# Minibinder designs against a UspA domain-containing protein

The target is a UspA domain-containing protein: MFTHILLPTDGSEQCRKAIDGALELARATGCRLTAYTCIEEFPNMAYSAGVGECPHAYYMETVQGYAKECIERIAERAREEGVQFDSDVSQFAEPYLGILDAAKRHACDVIFMASHGHRSLMGRLLIGNETRKVLTYADVPVVVYR

Starting minibinder: MTQAEKLLRRMQMVAKIKKVAKEDGDEGVAFSVVPEENGKLSLTFESKSPKARKVYEEFEKETKNE

Structure prediction before any mutation:
Amino acid sequence: MFTHILLPTDGSEQCRKAIDGALELARATGCRLTAYTCIEEFPNMAYSAGVGECPHAYYMETVQGYAKECIERIAERAREEGVQFDSDVSQFAEPYLGILDAAKRHACDVIFMASHGHRSLMGRLLIGNETRKVLTYADVPVVVYR
Amino acid sequence: MTQAEKLLRRMQMVAKIKKVAKEDGDEGVAFSVVPEENGKLSLTFESKSPKARKVYEEFEKETKNE
């Protein structure tokens, strides 16, 4: 029934459960898996007017490095398990916009996400703001891992 | 039923509920499907639409023992 999973990832440990779940579903059902990384726009600052290296280039290199390593590990697991796998990267001011755009561009029919939430006063884990926005605006089902 | 089949069923229901809520004028419907360690799938649902809540409650009743 599902044919293509979008798996947003930022290379963090919080994404591990979502990665595991997406691979399990893809293996069990034969659907495709696309790992997506959104690179947030660097804050508009006057750093470039100074001397020395541009902070934007350093920032981009660092965040891309973490995501690349994570994507490579996912790709290895997909190959071992016979899962058809692709990756994608794009830049947006807010991650949820990039996630929604990638799901449309790749014709994904489900999104697997981590929650980068925090605990409420009652100890419950709250869904992070970007994940909540994806849940609100997505035209497809969303699976959220705590 | 497999964990993947349980997940698929719940995701299809979420899509149905979002459609009903939108028709009822609630565009701010929030969902999550949360896999638990004991193998159960928790569904979190928030909507102001009475029709959407009724559909959700019937689904929850149908899947109570999954």

All structures and effects on binding described here are computed predictions, not measurements.

Design 1. With K18N, F31M and V33D, the binder is expected to bind less tightly than the starting sequence, which is the first reference. Binder position 18 lies in helix 1, and positions 31 and 33 in strand 1. Neither sequence can be placed reliably on the target, so contacts cannot explain the decline. The substitutions are dropped.

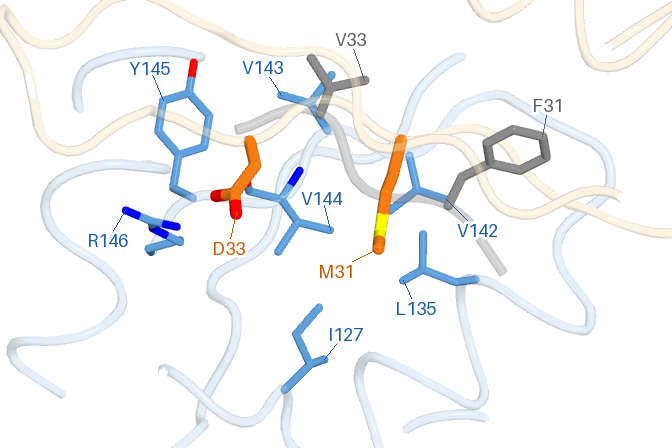
F31M and V33D near target L135 and V142 to R146, with old side chains in gray, new ones in orange and target residues in blue. Only one of the repeated predictions is pictured each time, with dashes for its possible hydrogen bonds; the text follows the consensus of the predictions, so the two can differ.

Design 2. Scoring of F31W and V34L, both in strand 1, places their predicted binding about level with the reference. Binder W31 grazes target L135 and V144, and binder L34 rests against target V144. The reference offers no dependable contacts for comparison, and these larger hydrophobic side chains bring no evident benefit. Neither is kept.

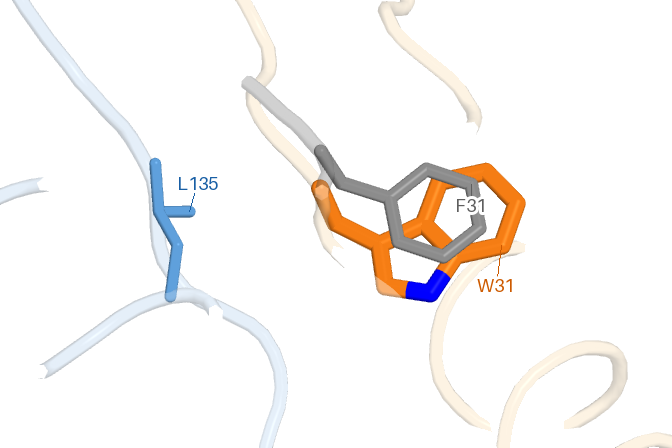
F31W beside target L135.

Design 3. In the P35V variant, the modelled association with the target is far stronger than in the reference. Binder V35, in strand 1, forms backbone hydrogen bonds with target V144 and R146 and lies against target Y145. Proline has no amide hydrogen to donate, so replacing it probably lets the binder strand pair with the target's strand. This design becomes the reference.

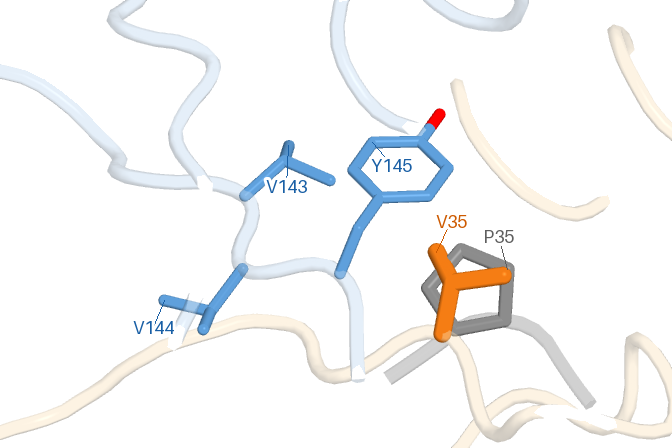
P35V with target V143, V144 and Y145.

Design 4. It would seem that V33Y leaves predicted affinity far lower. Binder V33 touches target V143 and pairs through its backbone with target V142 and V144. Tyrosine retains these contacts except for the bond to V142. In helix 1, binder A4 gains target L25, but binder M11 loses target L25, V110 and F112. The ring may be too bulky to let strand and helix settle together. V33 stays.

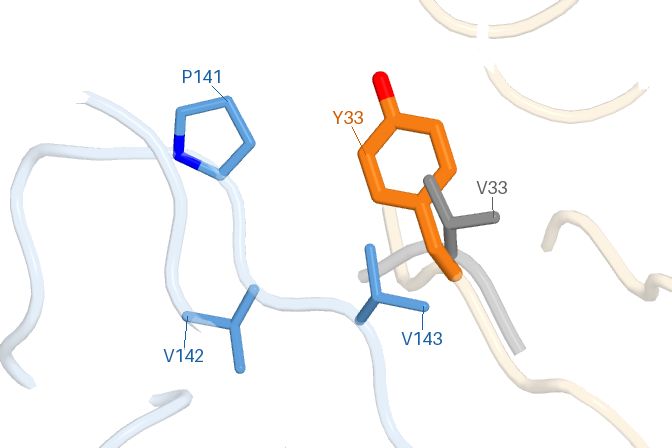
V33Y with target P141, V142 and V143.

Design 5. Consider L7S, in helix 1. Relative to the reference, computed affinity is sharply lowered. Binder L7 sits against a hydrophobic patch made of target L25, F112 and V143, whereas the serine variant has no reliable bound arrangement. A small polar side chain presumably cannot cover this patch and anchor the helix. L7 is retained.

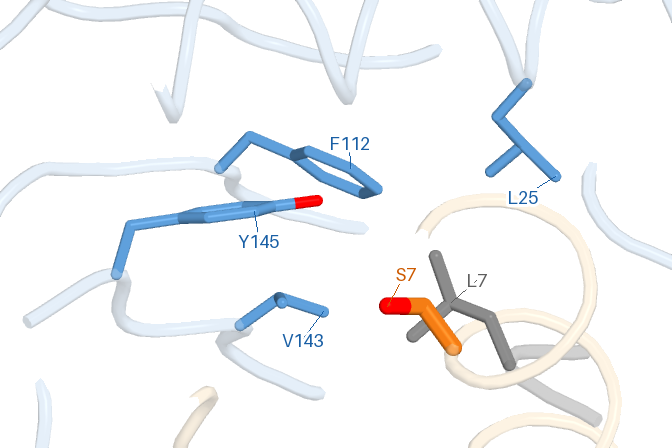
L7S with target L25, F112, V143 and Y145.

Design 6. If the binder takes on M11Y, F31M and V33M, its complex is predicted to form less readily. Binder M11 reaches target F2, L25, V110, F112 and V143, while tyrosine keeps only F2 of these and meets target M1 and P141. Binder Q12, A15 and K18 also lose contacts. In the binder strand, M33 preserves the pairing and M31 gives up a faint touch on target L135. Withdrawal of position 11 from the hydrophobic patch is a plausible cause, though it is not isolated. The reference stands.

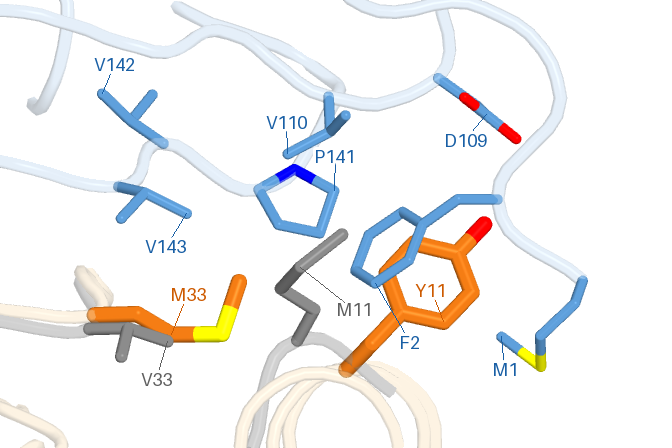
M11Y and V33M near target M1, F2, V110 and P141 to V143.

Design 7. With A30L, V33L and V35E, all in strand 1, the binder is expected to bind much less tightly. Backbone pairing survives at positions 33 and 35, and the light contact of position 30 moves from target L135 and T136 to A138. The binder helix appears to shift: A4, L7 and V14 find new partners, but L7 loses target V143, M11 loses target F112 and Q12 loses target F2. Intact pairing thus seems insufficient by itself. No single substitution can be blamed, and none is kept.

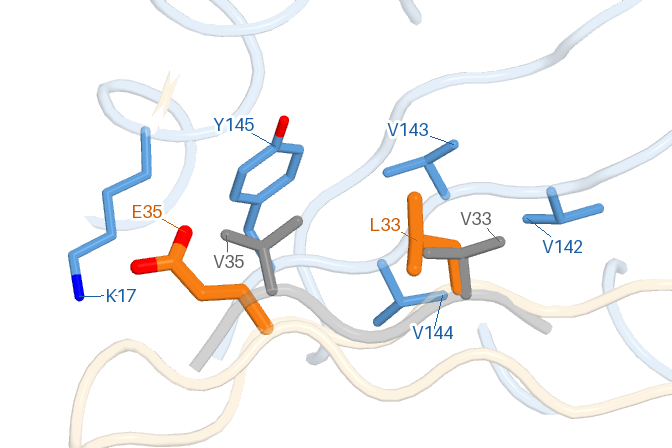
V35E and V33L with target K17 and V142 to Y145.

Design 8. Scoring of L8I with G28S puts predicted binding roughly level with the reference. At binder position 8 in helix 1, isoleucine leans on target L25 just as leucine does. Binder loop residue G28 only skims target T136, and serine makes no lasting contact. A conservative exchange and a peripheral one appear to matter little, and the reference is unchanged.

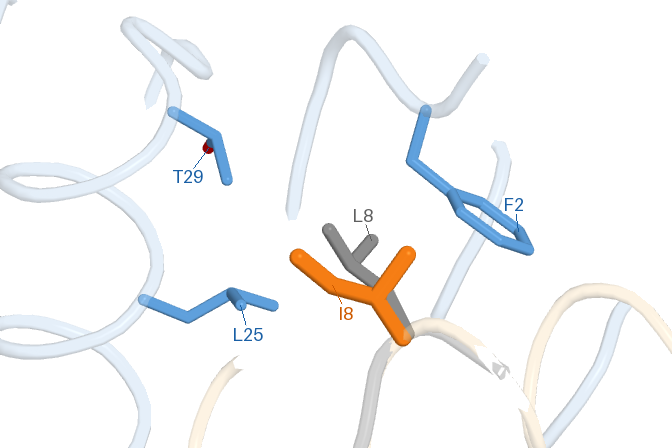
L8I with target F2, L25 and T29.

Design 9. In the S32A variant, binding is predicted to be stronger than in the reference. Serine at this strand 1 position contacts target L135, and alanine contacts target V142 as well. Both partners are nonpolar, so the gain may come from no longer holding a hydroxyl group against side chains that cannot hydrogen bond to it. S32A is carried forward with P35V.

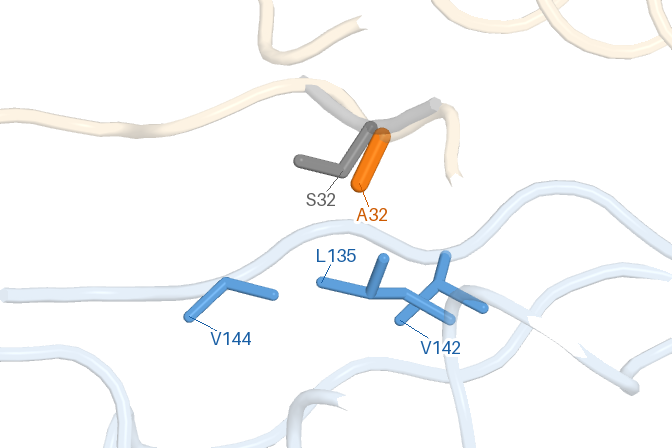
S32A with target L135, V142 and V144.

Design 10. It would seem that V14R, in helix 1, leaves computed affinity much lower. Both side chains touch target P141, but the neighbouring contacts change. Binder M11 exchanges target L25 and F112 for P141, and binder L8 loses target T29. Making room for a long, charged arginine probably draws the helix away from the hydrophobic patch. V14 stays.

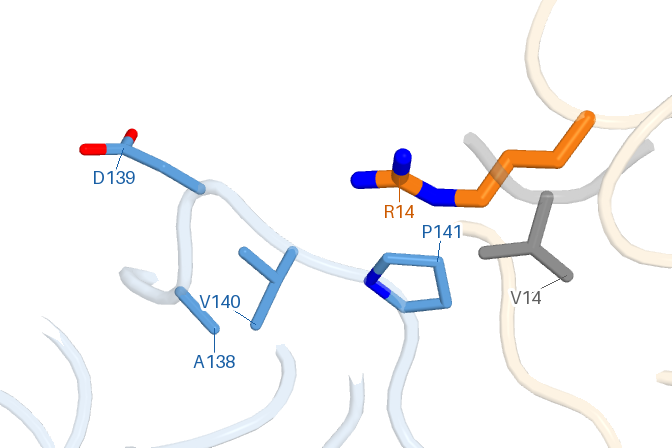
V14R beside target A138 to P141.

Design 11. Consider A15E, also in helix 1. Predicted affinity is lowered relative to the reference. Alanine rests on target P141, and glutamate additionally reaches target F2. However, binder Q12 loses target F2, binder A32 loses target V142 and binder E37 loses target R146. A carboxylate is likely a poor match for the nonpolar rings beside it, and the substitution is dropped.

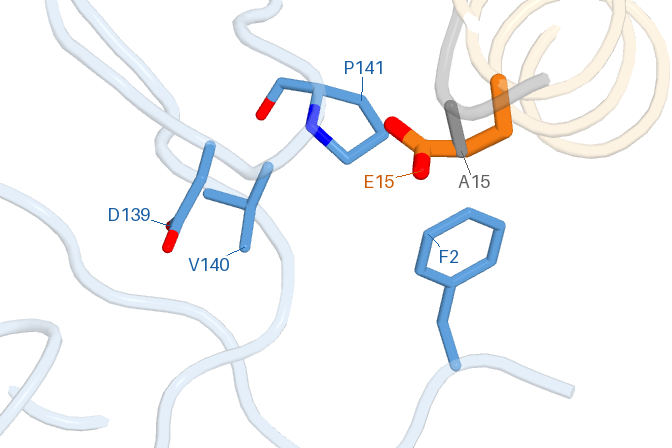
A15E with target F2 and D139 to P141.

Design 12. If the binder undergoes M11L and A32W, its complex is expected to form less readily. Binder L11 holds target F2, V110 and V143 but misses L25 and F112, while binder W32 has the same partners as alanine, target L135 and V142. Along the binder helix, A4 gains contacts and L8 and Q12 lose them. Either leucine's shorter reach or tryptophan's bulk could be responsible. Neither is carried forward.

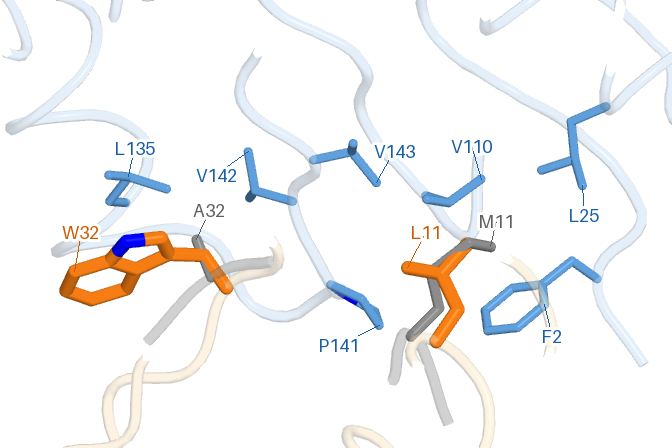
M11L and A32W near target F2, L25, V110, L135, V142 and V143.

Design 13. With L7W, the binder is expected to bind far less tightly. In the current reference, binder L7 contacts target F112 and V143, whereas tryptophan contacts target L25 and F112. Binder M11 moves off those same residues and gains target P141, and binder Q12 loses target F2. The large indole seems to crowd methionine out of the patch. Taken with L7S, this suggests that position 7 needs a medium-sized hydrophobic residue, and leucine stays.

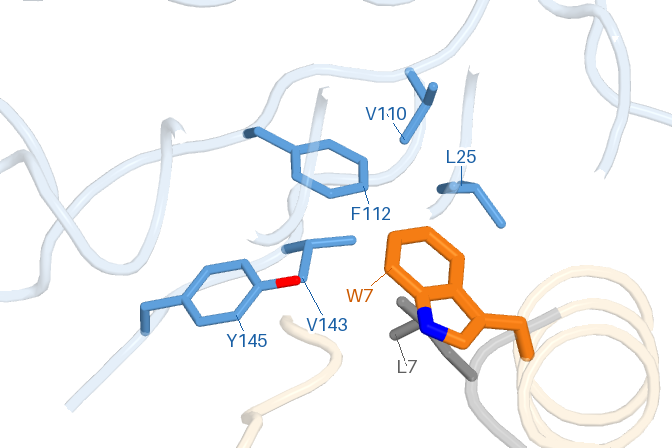
L7W with target L25, V110, F112, V143 and Y145.

Design 14. Scoring of K22R with A30E places predicted binding above the reference. In helix 1, binder K22 has no persistent partner, while arginine forms a salt bridge with target D139. In strand 1, binder A30 only brushes target L135 and T136, while glutamate lies against both and forms a salt bridge with target R132. Each new residue meets an opposite charge, so either or both may account for the gain. Both enter the reference.

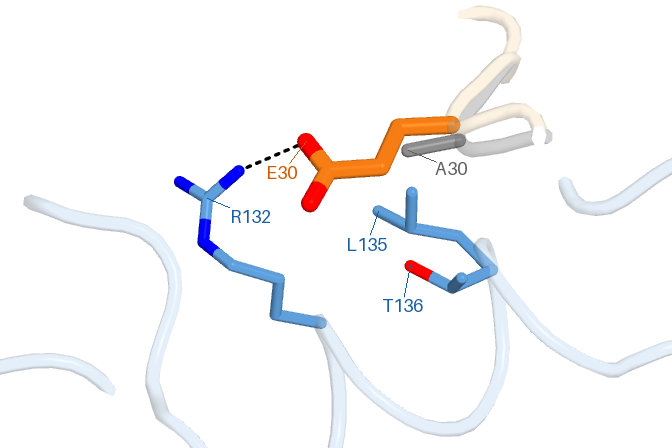
A30E with target R132, L135 and T136.

Design 15. In the Q12K variant, modelled binding is about as strong as in the reference. Glutamine and lysine at this helix 1 position both lie against target F2. The contact probably relies on the methylene groups they have in common, with the added charge making little difference. Q12 is retained.

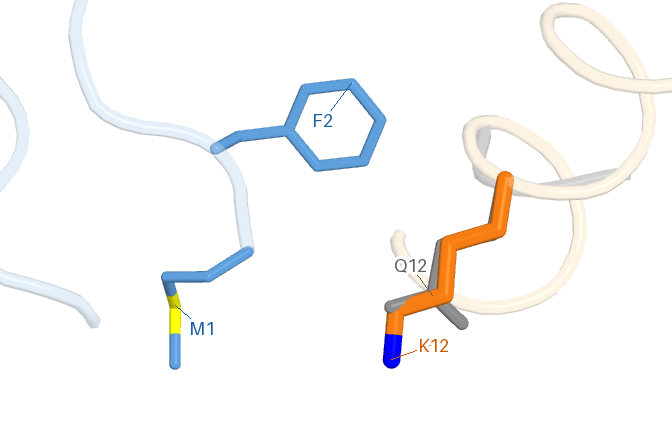
Q12K beside target M1 and F2.

Design 16. It would seem that M11I with E36Y leaves predicted affinity lower. Binder I11 keeps most of methionine's partners but trades target L25 for P141. Binder E36, in strand 1, forms salt bridges with target R124 and R146, whereas tyrosine merely rests against R146. Binder E37 turns from target R119 and R146 to K17, and binder E30 loses target L135. Weaker charge pairing and a poorer fit at position 11 are both possible causes. The pair is dropped.

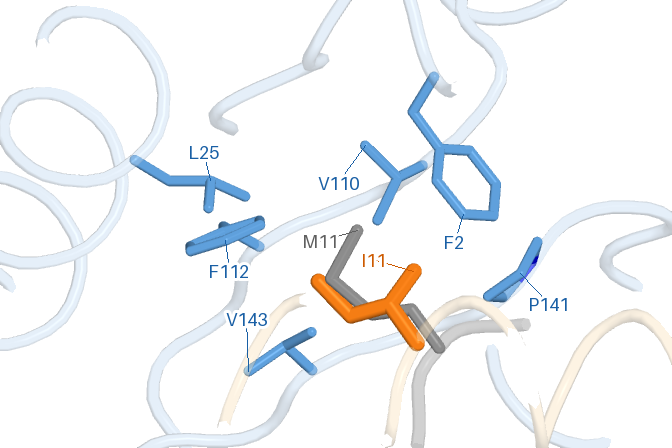
M11I with target F2, L25, V110, F112, P141 and V143.

Design 17. Consider A4T, F31V and T44I together. Relative to the reference, computed affinity is raised. In strand 2, binder T44 scarcely reaches target L135, whereas isoleucine makes a hydrophobic contact with target I127. Binder T4 in helix 1 lightly touches target E24, L25, A28 and T29, and binder V31 remains marginal at target L135. Binder R22 gains a hydrogen bond to the backbone of target T136, while binder E36 loses target R124. The I127 contact may help, but no variant separates the substitutions. All are carried forward.

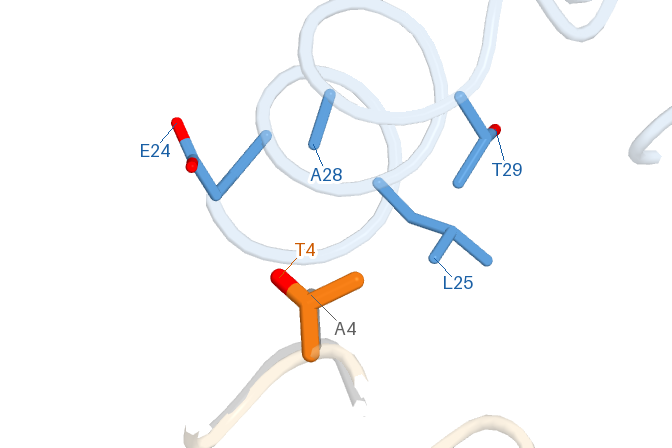
A4T with target E24, L25, A28 and T29.

Design 18. If the binder undergoes V35Q, its complex is predicted to form about as readily. Glutamine keeps valine's backbone bonds to target V144 and R146 and its contact with target Y145. Binder E36 regains target R124, and binder I44 moves from target I127 to L135. That such different side chains perform alike suggests that position 35 acts mainly through its backbone. V35 stays.

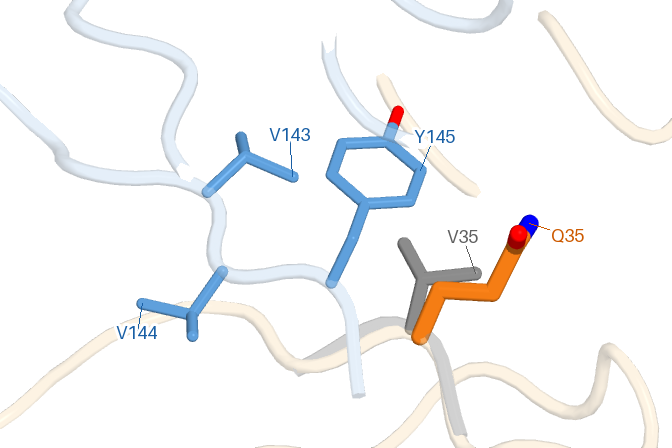
V35Q with target V143, V144 and Y145.

The best overall is design 17, which is predicted to bind far more tightly than the start and has a confidently modelled interface. It carries A4T, K22R, A30E, F31V, S32A, P35V and T44I.

Final sequence: MTQTEKLLRRMQMVAKIKKVAREDGDEGVEVAVVVEENGKLSLIFESKSPKARKVYEEFEKETKNE

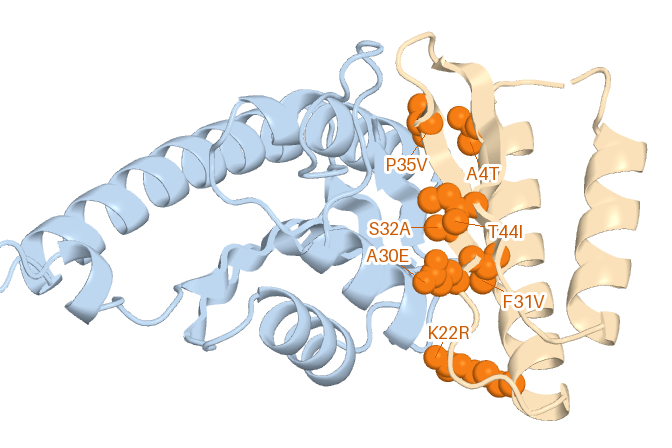
The final complex, with the target in pale blue, the binder in pale orange and side chains that differ from the start as orange spheres.

The predictions favor a binder whose first strand pairs with target V142 to R146 through the backbone of positions 33 and 35. Valine suits position 33, and valine or glutamine suits 35. Between them and the start of the strand, alanine is preferred to serine at binder position 32, facing target L135 and V142.

They also favor a helix that covers the hydrophobic patch of target F2, L25, V110, F112 and V143, using leucine at binder position 7 and flexible methionine at 11. Compact, nonpolar V14 and A15 of the binder fit against target P141. Binder position 8 accepts leucine or isoleucine, and 12 accepts glutamine or lysine.

Around this core, the favored design matches charges: binder R22 with target D139, binder E30 with target R132, and binder E36 and E37 with target R146 and R119. Binder K18 and R22 also hydrogen bond to the target backbone around T136 and A138, and binder I44 covers target I127, although these contributions are not tested singly. The predictions argue against proline at binder position 35, serine or tryptophan at 7, tyrosine at 33, arginine at 14 and glutamate at 15. More generally, they disfavor changes that pull binder M11 away from target L25 and F112.